Client: The target is cytidine deaminase, an enzyme that converts cytidine to uridine, and my binder is a nanobody.

Target sequence: MTDPDLTQAALDARARAHAPYSRFQVGAALRTIDGDIITGANVESASYGLSCCAERVTLFKAMTDGHSNFTAMAIASPGGAPPCGACRQLLAEQAPTATLHLIDSDNPESTTETTTQTLLPNAFTGDQLPSDD

Starting nanobody: EVQLVESGGRLVRTGGSLRLSCAASGDISSFYSMGWFRQAPGKEREVVAEILVKKDNTWHADFVKGRFTISRDNAKNTVYLQMNSLKPEDTAVYYCAAKEVRGSYVYIAHWGQGTQVTVSS

What is the site like?

Consultant: It spans the target's first helix, including P4, D5, Q8 and A9, a strand from D36 to T39, and nearby K61, D65 and H67. All the structures and binding changes here are computed predictions, not measurements. Numbering runs sequentially along each chain, without an antibody scheme. Each mutant is compared with its parent, the best design up to that point.

Client: What does V106I do in the binder's CDR3?

Consultant: It gives a predicted gain and becomes the parent. Valine rests against target I37, and their backbones share a hydrogen bond. Isoleucine keeps both contacts and also reaches target A9, so its extra carbon probably fills space between strand and helix. The gain comes despite binder W59 losing a hydrogen bond to the backbone of target T2.

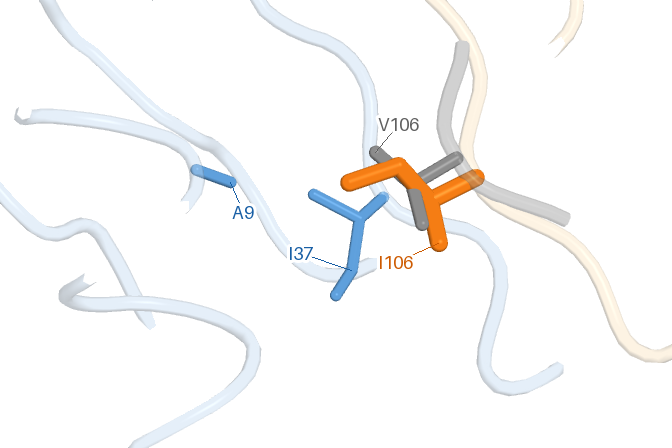
V106I beside target A9 and I37, with the old side chain gray, the new one orange and target residues blue. Dashes in these pictures mark polar contacts in a single prediction; the text goes by what most predictions agree on, which may be fewer bonds.

Client: And Y105R, next door?

Consultant: That is a large predicted loss, so the parent stays. Tyrosine lies against target I38 and K61 while hydrogen bonding to D65 and H67. With arginine, the nanobody cannot be placed reliably. A positive charge might seem suited to D65, but a flexible, charged chain is probably a poor substitute for the ring.

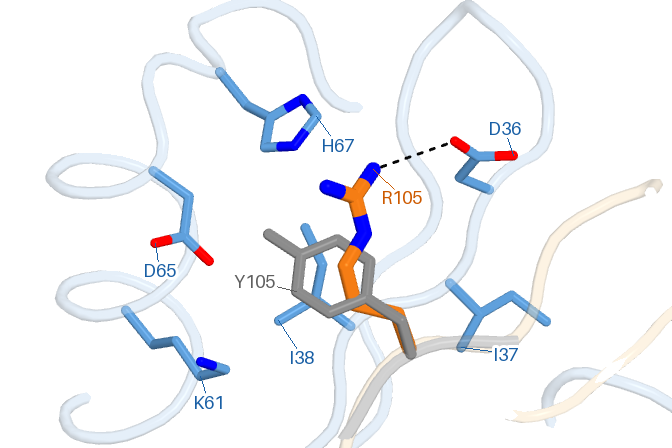
Y105R with target D36, I37, I38, K61, D65 and H67.

Client: What about Y32D, in CDR1?

Consultant: It is predicted to bind far worse and is dropped. The tyrosine touches target D5 and hydrogen bonds to the backbone of D5 and A9. The mutant has no dependable structure, but I infer that losing the ring and bringing a negative charge near D5 are both unfavorable.

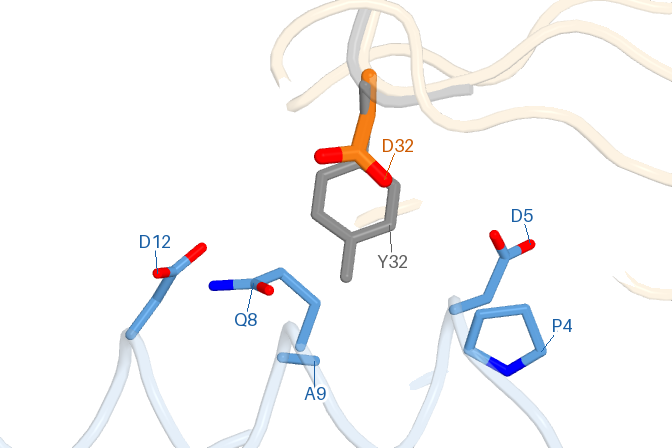
Y32D overlaid on the parent's pose, with target P4, D5, Q8, A9 and D12.

Client: How does Y32F fare?

Consultant: Predicted binding is greatly improved, and the parent now carries Y32F with V106I. Removing the hydroxyl gives up the hydrogen bonds, while the ring settles against target D5, Q8 and A9. Backbone groups in a helix mostly bond to one another already, so the hydroxyl may have cost more to bury than it returned.

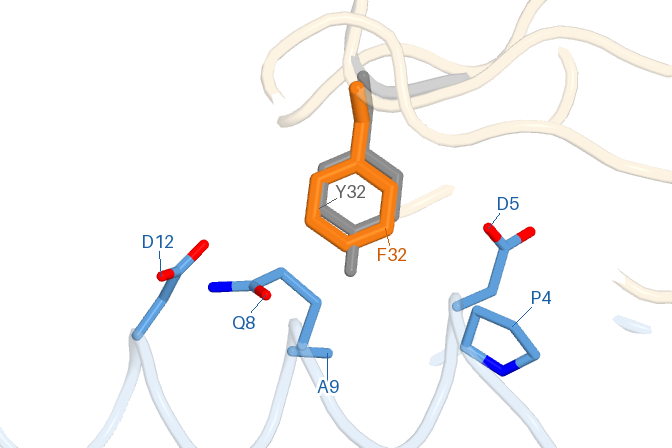
Y32F with target P4, D5, Q8, A9 and D12.

Client: What happens with the neighboring mutation S33G?

Consultant: It ranks far lower, so serine stays. Binder S33 hydrogen bonds to target D5, and glycine has no side chain to do that. Glycine might also loosen the loop holding F32, though the mutant's placement is too uncertain to tell.

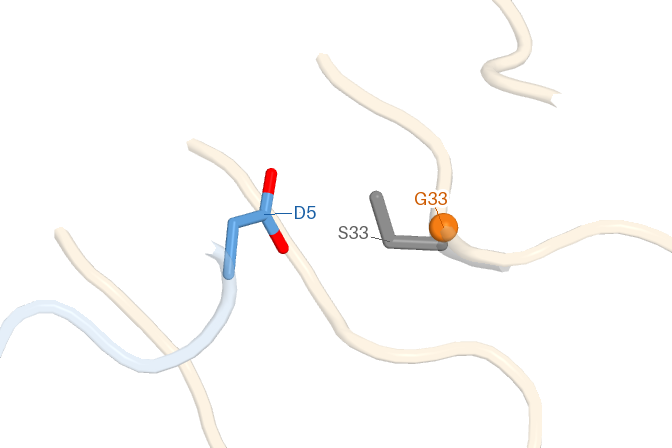
S33G with target D5.

Client: And F32N in the binder?

Consultant: This is expected to hurt badly, and it is not kept. Phenylalanine covers target D5, Q8 and A9, whereas asparagine yields no trustworthy arrangement of the complex. A small polar amide presumably cannot replace that broad nonpolar face. Since asparagine is neutral, charge may be only part of aspartate's problem here.

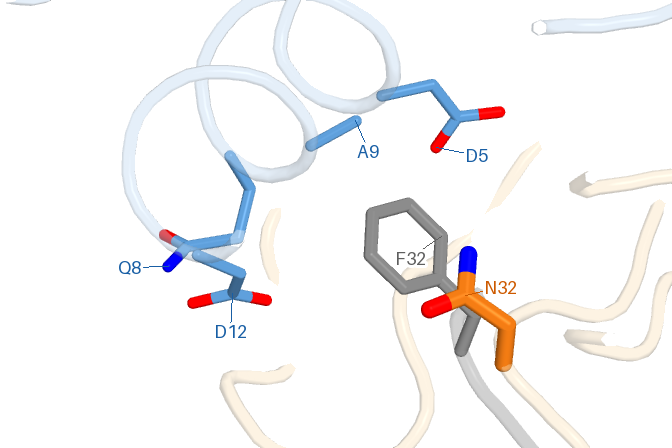
F32N with target D5, Q8, A9 and D12.

Client: What does Y105R do now that the parent has F32?

Consultant: Predicted binding is again sharply reduced, and the parent is unchanged. The mutation removes the tyrosine that meets target I38 and K61 and bonds to D65 and H67, and no clear binding mode emerges. The change in CDR1 apparently cannot compensate.

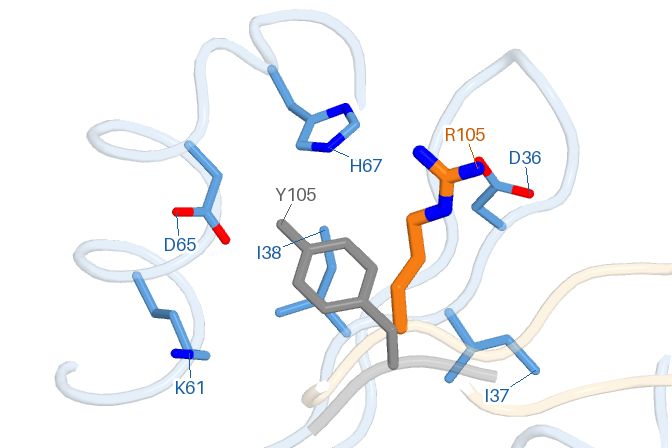
Y105R in the F32 parent, with target D36, I37, I38, K61, D65 and H67.

Client: How about Y107K, in CDR3?

Consultant: It is expected to help, and joins V106I and Y32F in the parent. Tyrosine only grazes target D36, while lysine forms a salt bridge with it. The likely benefit is that a largely idle ring gives way to a charge complementing the acidic end of the strand.

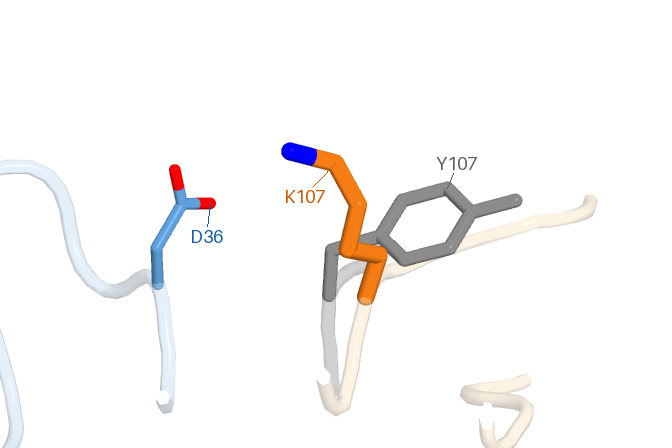
Y107K with target D36.

Client: And Y105R with K107 in place?

Consultant: It ranks far below this parent too and is set aside. Here tyrosine sits against target I38 and D65, hydrogen bonding to D65 and H67, and the arginine mutant again has no reliable placement. Positive charge seems useful only at particular positions, even near acidic residues.

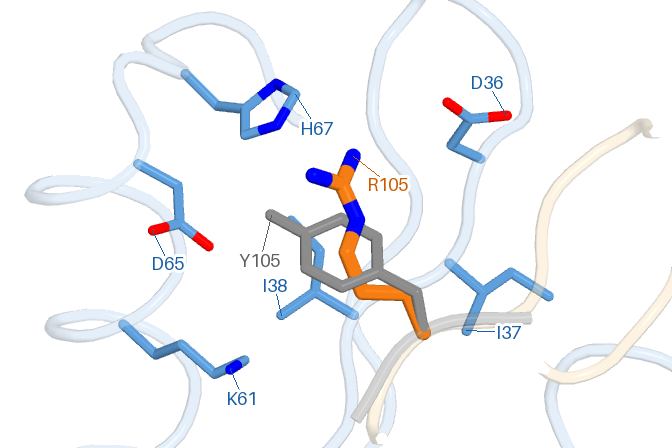
Y105R in the K107 parent, with target D36, I37, I38, K61, D65 and H67.

Client: What about Y105W at that position?

Consultant: It is predicted to bind worse, so tyrosine remains. Tryptophan spreads across target T32, D36, I37, I38, D65 and H67, and binder K107 gains close contact with D36. The hydrogen bond to D65 survives, but the one to H67 goes. Wider contact apparently does not make up for the fit of tyrosine's hydroxyl.

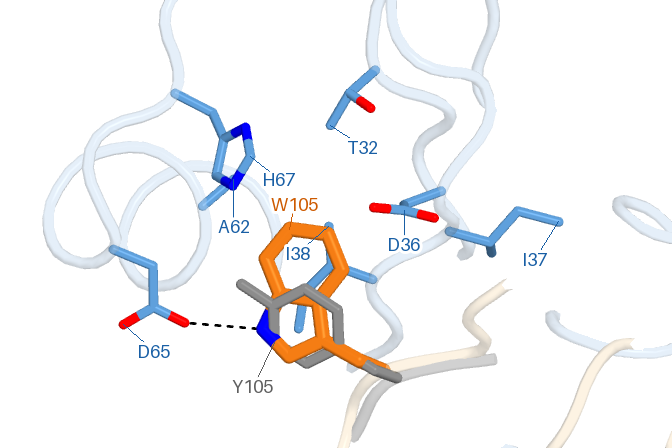
Y105W with target T32, D36, I37, I38, A62, D65 and H67.

Client: Back in CDR1, how does F32L compare?

Consultant: It brings a large predicted loss and is not carried forward. Leucine still meets target D5 and Q8 but misses A9, and a new contact between binder K99 and target D5 does not rescue it. A branched side chain probably covers this helix less well than a flat ring.

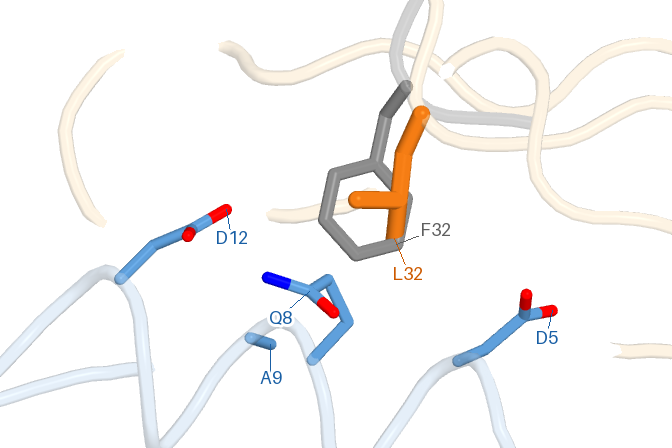
F32L with target D5, Q8, A9 and D12.

Client: What is the prediction for Y105H in CDR3?

Consultant: It ranks lower, leaving the parent as it is. Histidine retains contact with target I38 and the hydrogen bond to D65, but no longer nestles against D65 or bonds to H67. The smaller ring may lack the reach. Binder K107 also loses its salt bridge to target D36, which could contribute.

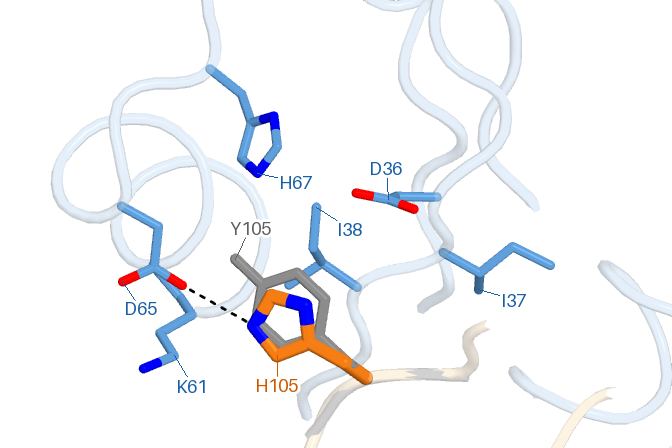
Y105H with target D36, I37, I38, K61, D65 and H67.

Client: And the binder mutation F32M?

Consultant: Predicted binding is much reduced, so phenylalanine stays. Methionine touches target D5 and A9 but gives up Q8. Like leucine, it is hydrophobic yet covers only part of the ring's footprint, suggesting that shape matters as well as nonpolar character.

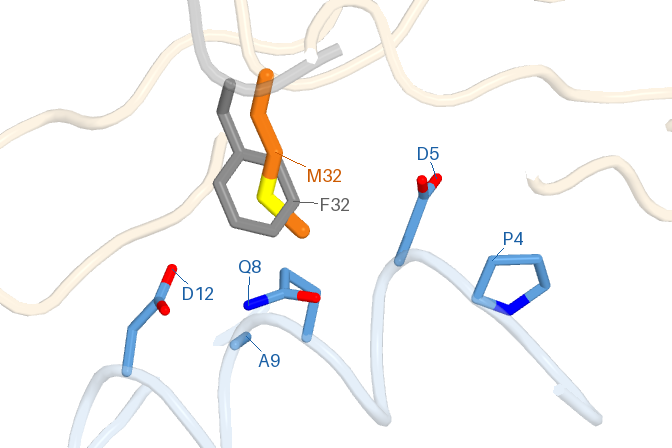
F32M with target P4, D5, Q8, A9 and D12.

Client: What does I106W do in CDR3?

Consultant: The mutant is predicted to bind far worse and is discarded. Isoleucine fits against target A9 and I37, with a backbone hydrogen bond to I37. Tryptophan leaves the complex poorly defined. My inference is that a space accommodating valine or isoleucine is too tight for its double ring.

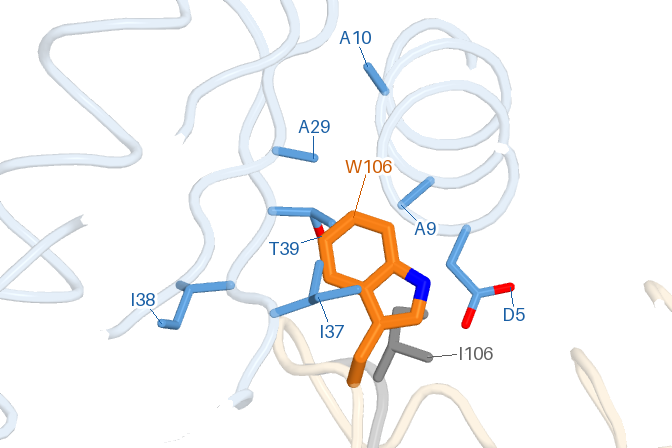
I106W overlaid on the parent's pose, with target D5, A9, A10, A29, I37, I38 and T39.

Client: How about N57D, in CDR2?

Consultant: That is expected to hurt, so asparagine is retained. It contacts target M1 and P4 and hydrogen bonds to E109, whereas aspartate keeps only the P4 contact. Aspartate lacks the amide's hydrogen bond donor, and E109 probably repels its charge.

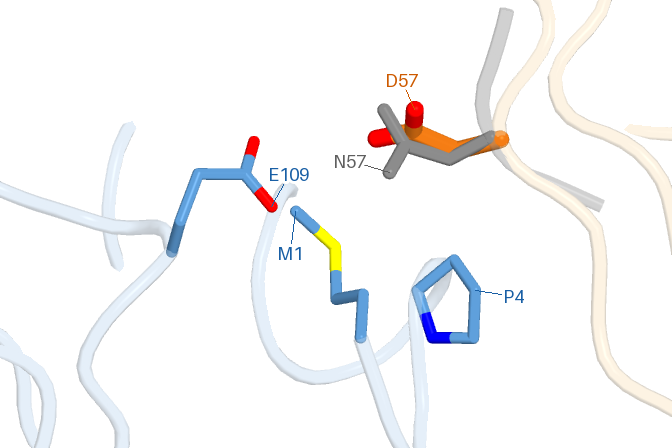
N57D with target M1, P4 and E109.

Client: Which design ranks highest overall?

Consultant: The one combining Y32F, V106I and Y107K. It is predicted to bind far better than the start, and its interface is modelled with confidence.

Its sequence is: EVQLVESGGRLVRTGGSLRLSCAASGDISSFFSMGWFRQAPGKEREVVAEILVKKDNTWHADFVKGRFTISRDNAKNTVYLQMNSLKPEDTAVYYCAAKEVRGSYIKIAHWGQGTQVTVSS

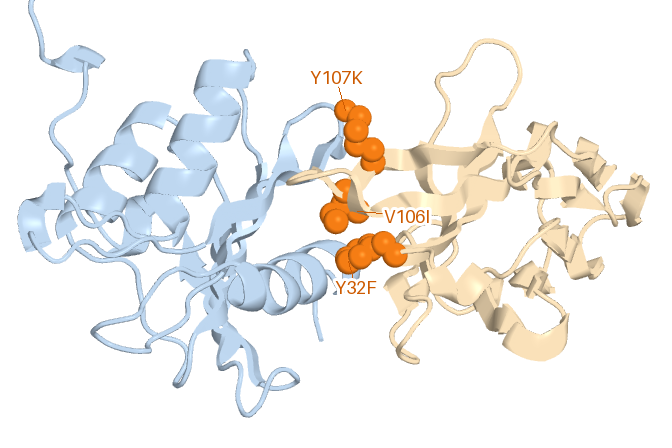
The whole final complex, with the target pale blue, the binder pale orange and the side chains changed by Y32F, V106I and Y107K as orange spheres.

Client: So what does this target want from a binder?

Consultant: Against the target's first helix, the predictions favor a flat, nonpolar phenylalanine at binder position 32, with S33 hydrogen bonding to target D5. Along the strand, they favor tyrosine at 105 to reach target D65 and H67, isoleucine at 106 between target A9 and I37, and lysine at 107 opposite target D36. At 57, they prefer asparagine to an acid facing target E109.

The modelled interface also has binder K99 forming a salt bridge with target D5, binder S104 pairing backbones with target T39, and binder L52, K55 and W59 around target P4 and Q8, though no mutant tests these positions.

The predictions argue against aspartate, asparagine, leucine or methionine at 32, glycine at 33, arginine at 105 and tryptophan at 106, and less strongly against tryptophan or histidine at 105. Overall, they favor matching shape and well-placed charge over simply adding contacts.